# Mutating a minibinder against the FLI1 PNT domain

The target was the PNT domain of human Friend leukemia integration 1 transcription factor (FLI1).

Target sequence: PPPPNMTTNERRVIVPADPTLWTQEHVRQWLEWAIKEYSLMEIDTSFFQNMDGKELCKMNKEDFLRATTLYNTEVLLSHLSYLRESS

Starting binder, the first template: MARESREERERRKRRAIRELKREFRRDMRELRRLYRRPPPGEVDLTAEEGERGAFRELFREFVRGLRRILAD

Structure prediction before any mutation:
């Protein structure tokens, strides 16, 4: 049989509860996770590459729409808004 | 039997998205009442149990609704 695959759901993504405290690496991890979790297509991840949580949380919907599609914007902003309201 | 104009379709989709968000927020408030925990300093986005796991499933339903609206 083939060797065990290490790609189960054990890859955890743990971030500060308050997104305004995210480092650039946390933003990248969150974005990569969200892309896989919700099948987000056509995202230019380089747009977010130098952005930390404080900068990310200052973006409004119009800023997101300049960088990506309406679908991706609605998913990402809604998820971020939930995290902010929970923190 | 007139076809919906582009403007009417866009307006219908915006309204549908707004309603979907309202339903999602309502469901989220109910979910948080059930768990009633102080938030931790960190969250595991990949959690499958507890409030975070339940949120992941609820948010997936939100995303499926969003896909249906935008594909119409």
């Amino acid at each position: 049989p083939p060797p065990p695959n290490m790609t189960t759901n054990e890859r955890r993504v743990i971030v500060p509860a308050d997104p305004t405290l995210w480092t650039q690496e946390h933003v990248r991890q969150w974005l990569e996770w969200a892309i896989k979790e919700y099948s987000l297509m056509e995202i230019d991840t380089s747009f977010f590459q130098n952005m930390d949580g404080k900068e990310l949380c200052k973006m409004n919907k119009e800023d997101f729409l300049r960088a990506t599609t309406l679908y991706n914007t609605e998913v990402l902003l809604s998820h971020l808004s939930y995290l902010r309201e929970s923190s | 039997m007139a076809r919906e104009s582009r403007e009417e379709r866009e307006r219908r989709k915006r309204r549908a998205i707004r309603e979907l968000k309202r339903e999602f927020r309502r469901d989220m408030r109910e979910l948080r009442r059930l768990y009633r925990r102080p938030p931790p300093g960190e969250v595991d986005l990949t959690a499958e149990e507890g409030e975070r796991g339940a949120f992941r499933e609820l948010f997936r339903e939100f995303v499926r609704g969003l896909r249906r609206i935008l594909a119409d």

Every structure and binding effect described here was predicted by computation, not measured.

1. Binder Leu45, against target Val13, Val15, Trp30 and Trp33, became Phe, and Thr46, against target Arg12 and Val13, became Gln. Phe62 to Arg and Leu66 to Val altered residues touching target Ser78, Tyr71 and Glu74. Once these were in the sequence, predicted affinity was lower, so the template stayed. Phe45 also reached target Trp22, His79 and Leu83, and Arg62 paired with target Glu74, which Val66 no longer touched. Lost hydrophobic packing along the binder's second helix may have outweighed the additions.

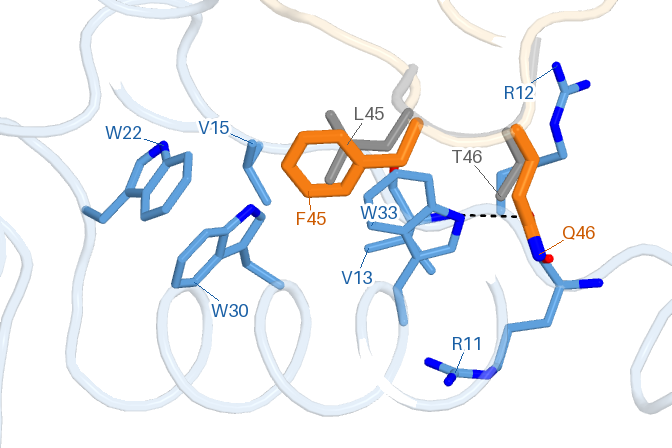
Leu45 to Phe and Thr46 to Gln near target Val13, Trp30 and Trp33, with old side chains gray, new ones orange and target residues blue. Each close-up shows one of several predicted models, with close polar atoms joined by dashes; the description keeps to bonds found in a majority of the models.

2. Met28 to Ile and Arg32 to Thr changed contacts with target Tyr82 and Ser86, while Phe59 to Ser removed a ring lying among target Tyr38, Val75, Ser78 and His79. With these mutations, the modelled complex seemed far more loosely bound. Ile28 kept its contact, Thr32 had no stable partner, and Ser59 reached only target Tyr38. A small polar side chain probably left the ring's site underfilled.

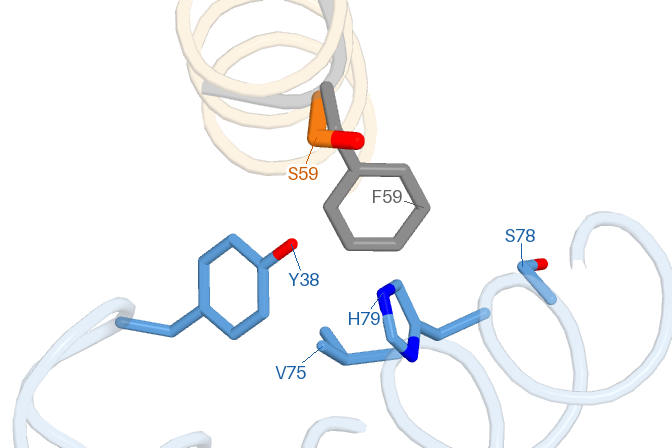
Phe59 to Ser among target Tyr38, Val75, Ser78 and His79.

3. Glu42 to Ala, Phe55 to Glu and Arg67 to Ala were evaluated together. Glu42 had touched target Ile14 and Val15, Phe55 had covered target His79 and Tyr82, and Arg67 had hydrogen-bonded to target Tyr38 and Tyr71. This binder was predicted to bind about as strongly as the template, which was retained. Ala42 only grazed the target strand, while Glu55 and Ala67 still met target Tyr82 and Tyr71. The lost contacts were perhaps dispensable or offset elsewhere.

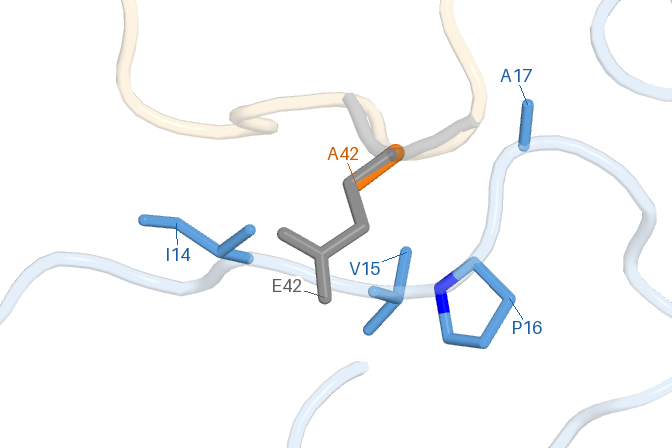
Glu42 to Ala beside target Ile14 through Ala17.

4. Lys13, without a stable target contact, became His, and Phe55, on target His79 and Tyr82, became Glu. Within the binder, these changes increased predicted affinity, giving a new template. His13 had no lasting contact and Glu55 only brushed target Tyr82, but binder Phe24 and Phe59 now packed against that tyrosine. This repacking may have helped, although neither mutation could be credited alone.

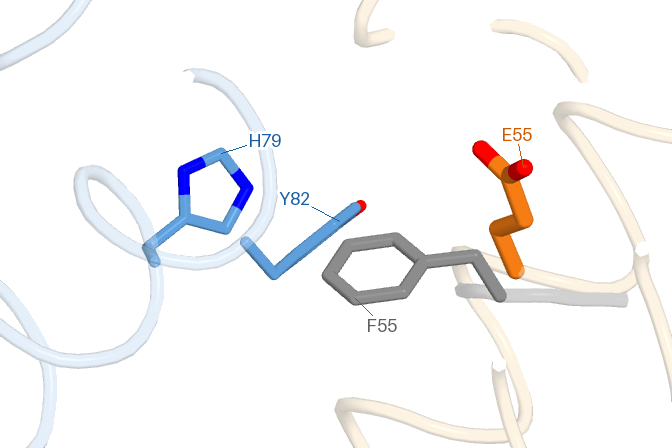
Phe55 to Glu beside target His79 and Tyr82.

5. Glu42 to Val and Val43 to Leu altered the strand beside target Ile14 and Val15. Glu49 to Asp changed a noncontacting loop residue, and Val63 to Leu one touching target Tyr38, Tyr71 and Val75. As a result, predicted affinity was essentially neither gained nor lost, and the template stood. Leu63 lost target Tyr71, but Leu43 kept the backbone hydrogen bond to target Val15. Preserved strand pairing may explain the tolerance.

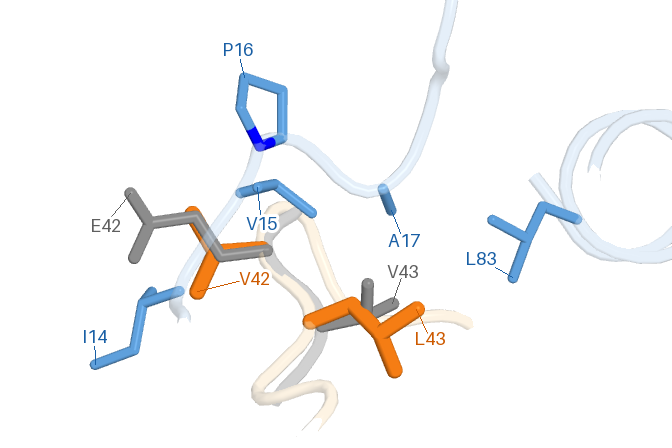
Glu42 to Val and Val43 to Leu near target Ile14, Val15 and Leu83.

6. Glu42 to Ala and Arg67 to Ala again shortened residues at the target's strand and its Tyr71, now alongside Asp44 to Glu at a salt bridge with target Arg12. Once all three were present, computed affinity was lower, and they were dropped. Glu44 kept the bridge, but the Arg67 hydrogen bonds disappeared and binder Phe59 left target Tyr82. The longer acid possibly fitted less well, though its effect was not isolated.

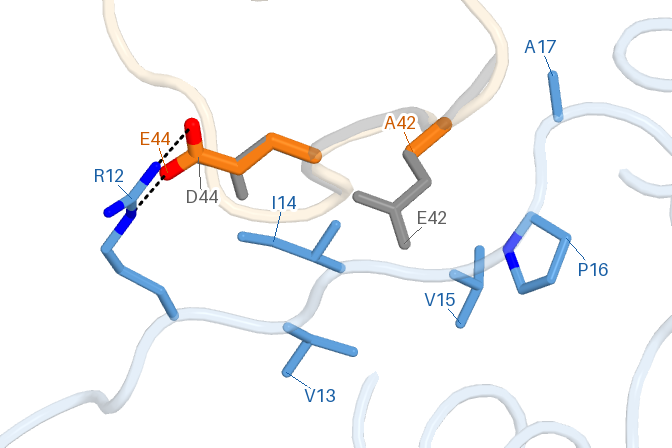
Glu42 to Ala and Asp44 to Glu along target Arg12 through Ala17.

7. Phe24 to Lys, Phe59 to Leu and Phe62 to Leu removed rings from the target helix bearing Ser78 and Tyr82, and Arg32 to Ile replaced a hydrogen-bond partner of target Ser86. With these mutations, the predicted complex seemed much more loosely bound than the template's. Ile32 packed near the helix end, but Lys24 lost contact, Leu59 released target Val75 and Tyr82, and Leu62 scarcely reached the target. This surface probably favored broad aromatic side chains.

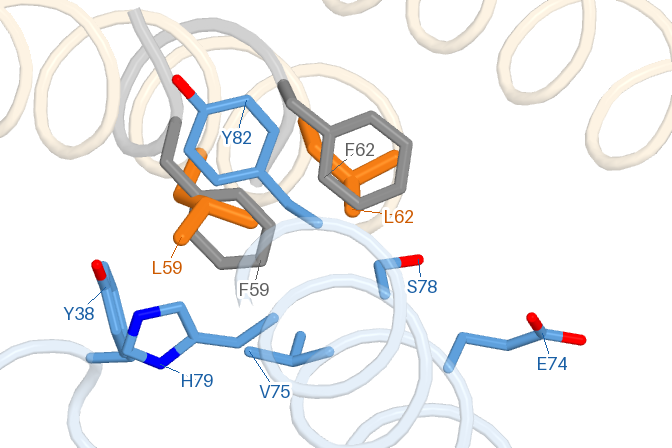
Phe59 to Leu and Phe62 to Leu near target Val75, Ser78 and Tyr82.

8. Gly41 to Met and Phe59 to Tyr were evaluated next. The glycine had bonded to the backbone of target Ala17, and the ring had lain between target Tyr38 and the Val75 to Tyr82 stretch. This binder was expected to bind slightly more weakly than the template. Met41 kept the backbone bond, while Tyr59 hydrogen-bonded to the target backbone at Val75 and His79. Those bonds may not have repaid the cost of burying a hydroxyl.

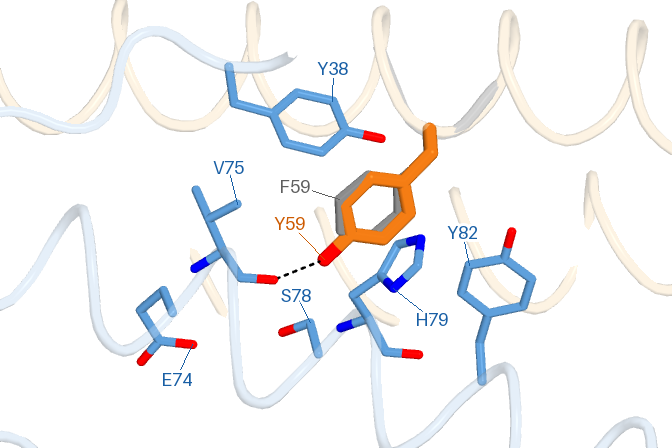
Phe59 to Tyr among target Tyr38, Val75, His79 and Tyr82.

9. Noncontacting His13 reverted to Lys, Glu42 to Phe and Val43 to Leu enlarged residues on target Ile14 and Val15, and Val63 to Leu enlarged one touching target Tyr71. Within the binder, these changes sharply decreased predicted affinity. Phe42 added target Pro16, while Leu63 again lost target Tyr71. Because both leucines were tolerated in trial 5, the bulky Phe42 or the restored Lys13 was the likelier cause.

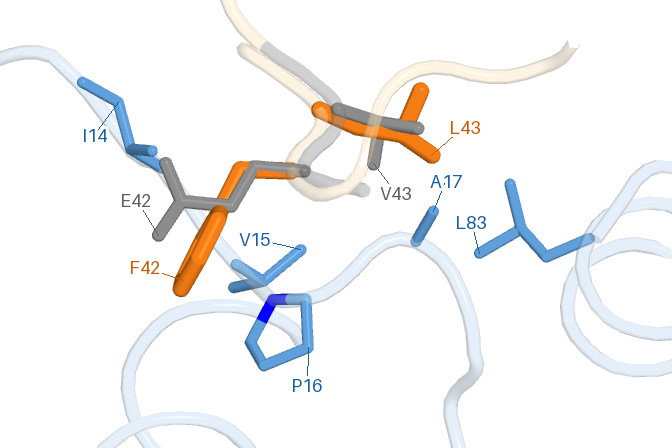
Glu42 to Phe and Val43 to Leu near target Ile14 through Ala17.

10. Lys21 to Arg and Asp44 to Trp changed the salt-bridge partners of target Glu74 and Arg12. Thr46 to Val replaced a residue hydrogen-bonded to the backbone of target Val13. As a result, much predicted affinity was lost, and the template remained. Arg21 kept its bridge, but Trp44 and Val46 offered only packing. The exposed edge of the target strand probably needed polar partners here.

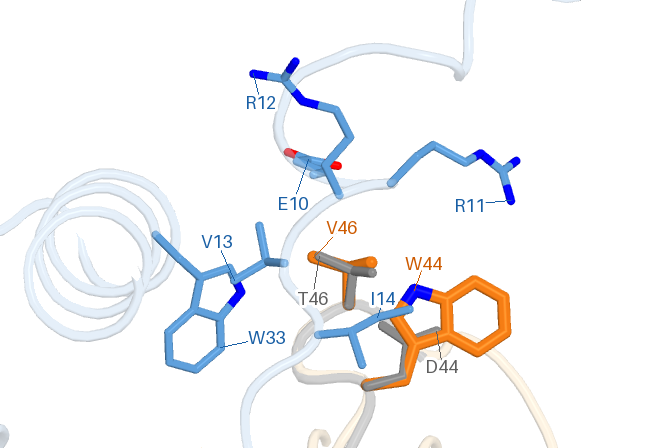
Asp44 to Trp and Thr46 to Val near target Arg12, Val13 and Ile14.

11. Arg32, on target Ser86, became Phe; Leu45, against target valines and tryptophans, became Tyr; and Leu66, on target Tyr71 and Glu74, became Glu. Once these were in the sequence, expected affinity was far lower than the template's. The binder could not be placed reliably, so no contacts explained the result. Plausibly, Tyr45 brought a hydroxyl into a nonpolar site and Glu66 repelled target Glu74.

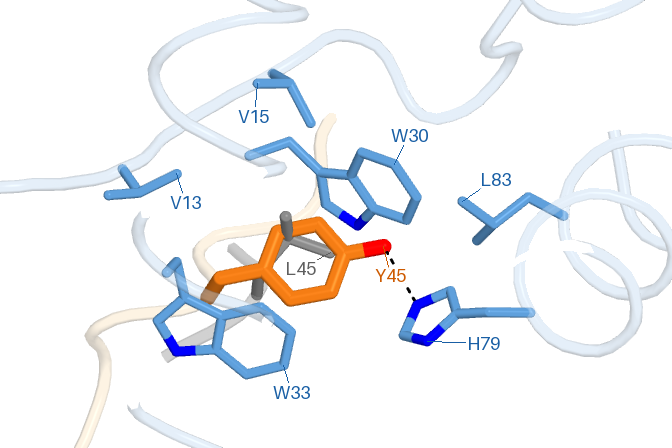
Leu45 to Tyr with target Val13, Val15, Trp30 and Trp33.

12. Asp27 to Arg changed a noncontacting residue, Gly41 to Glu the backbone partner of target Ala17, and Glu42 to Ala a side chain on target Ile14 and Val15. With these mutations, the modelled complex seemed more tightly bound, and this binder became the template. Arg27 found no stable partner, Glu41 kept the backbone bond, and Ala42 only skimmed the target strand. The contacts did not account for the gain.

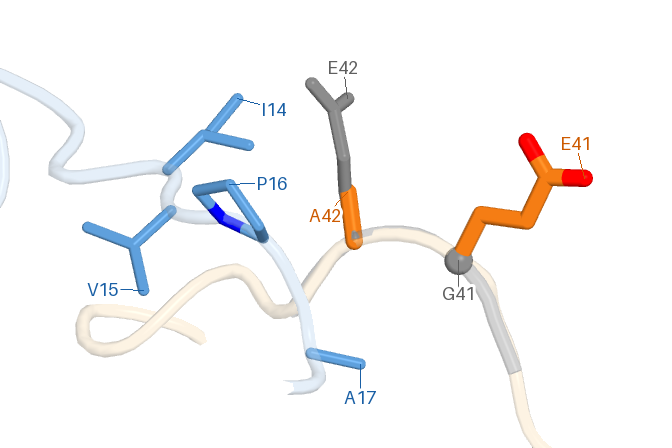
Gly41 to Glu and Glu42 to Ala beside target Ile14 through Ala17.

13. Asp44 to Thr, Thr46 to Asn and Phe59 to Gln were evaluated, replacing partners of target Arg12, Val13 and the site around Tyr38 and His79. This binder was predicted to bind far more weakly than the template. Asn46 hydrogen-bonded to target Thr8, Arg11 and Val13, and Gln59 to target Val75 and Ser78. These bonds apparently could not replace the Asp44 salt bridge and the aromatic ring.

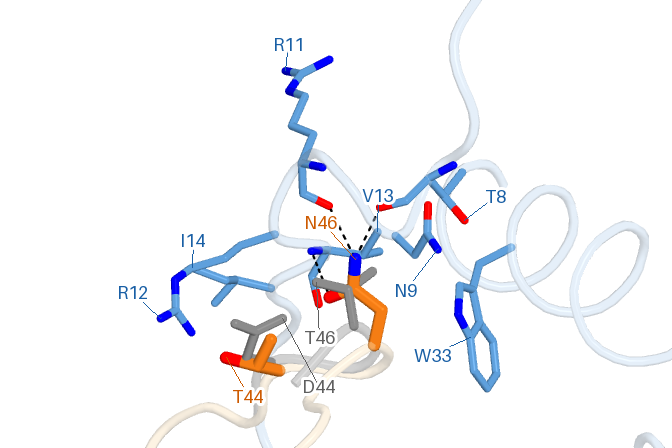
Asp44 to Thr and Thr46 to Asn near target Thr8, Arg11, Arg12 and Val13.

14. Lys21, paired with target Glu74, became Arg, and Ala42, lightly touching the target strand, became Val. Within the binder, these changes did not appreciably alter predicted affinity and were not kept. Arg21 preserved the salt bridge and Val42 rested on target Ile14, suggesting that both positions accepted conservative substitutions.

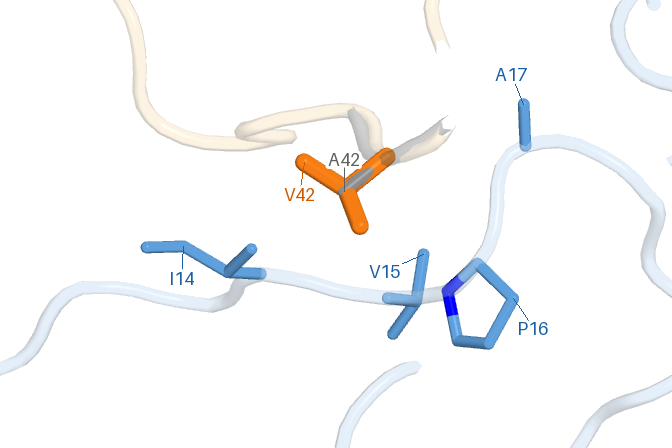
Ala42 to Val beside target Ile14 through Ala17.

15. Ile17, grazing target Glu74, and Lys21, paired with it, both became Asn. Val43 to Trp enlarged a residue on target Ala17, and Arg56 to His replaced a salt-bridge partner of target Glu37. As a result, computed affinity fell steeply, and the template was unchanged. Trp43 reached target Ser86, while Asn21 and His56 shifted to target Ser78 and Trp33. Losing both salt bridges was a likely cause, though tryptophan's bulk may have contributed.

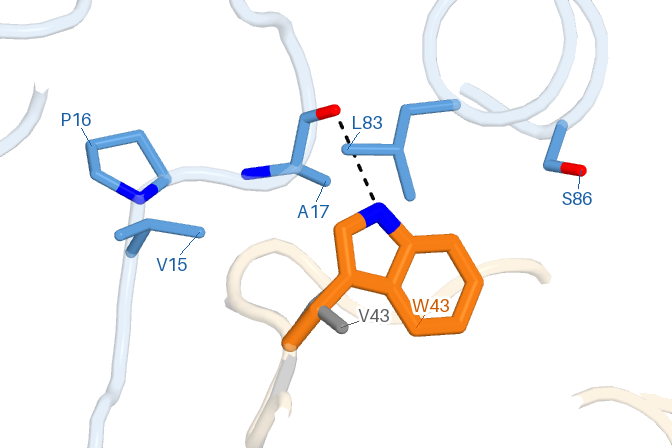
Val43 to Trp near target Val15, Ala17, Leu83 and Ser86.

16. Met1 to Asn and Glu7 to Arg changed noncontacting residues, Arg52 to Gln one brushing target Tyr82, and Arg67 to Ala the hydrogen-bond partner of target Tyr38 and Tyr71. Once these were in place, predicted affinity was slightly higher, and they were kept. Gln52 had no lasting contact, Ala67 still touched target Tyr71, and binder Val43 and Leu45 gained contacts with target Leu83 and Trp33. The binder strand may have settled a little better.

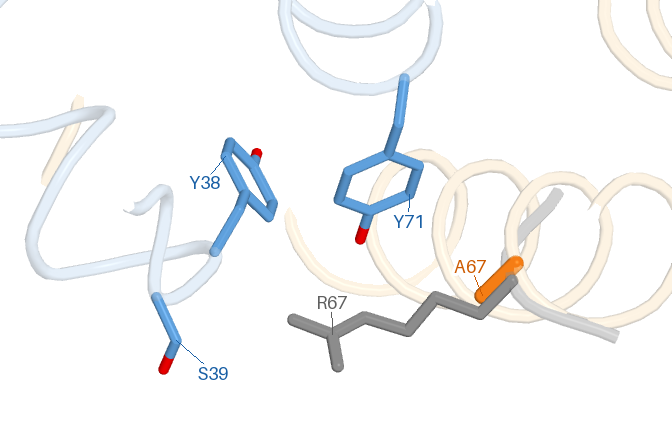
Arg67 to Ala near target Tyr38, Ser39 and Tyr71.

Trial 16 gave the best design, predicted to bind far better than the starting one. It combined the mutations of trials 4, 12 and 16.

Final sequence: NARESRRERERRHRRAIRELKREFRRRMRELRRLYRRPPPEAVDLTAEEGEQGAERELFREFVRGLARILAD

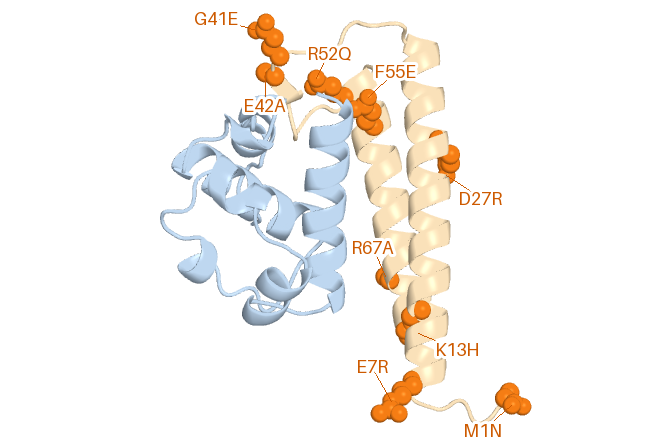
The final complex, with the target pale blue, the binder pale orange and side chains that differ from the start as orange spheres.

The predictions favored a binder whose backbone at positions 41, 43 and 45 paired with target Ala17, Val15 and Val13. Along that segment, they favored a small residue at 42, Asp44 facing target Arg12, Leu45 against the target tryptophans, and a hydrogen-bonding Thr46. Against the target helices, they favored aromatic Phe24, Phe59 and Phe62, aliphatic residues at 63 and 66, and positive charges at 21 and 56 opposite target Glu74 and Glu37. Binder Phe55 and Arg67 appeared dispensable.

Designs that replaced Phe59, put aromatic residues at 42 through 45, or removed the salt-bridging charges at 21, 44 or 56 were all predicted to bind more weakly, even when they gained other contacts. Because mutations came in groups, each positional preference remained an inference.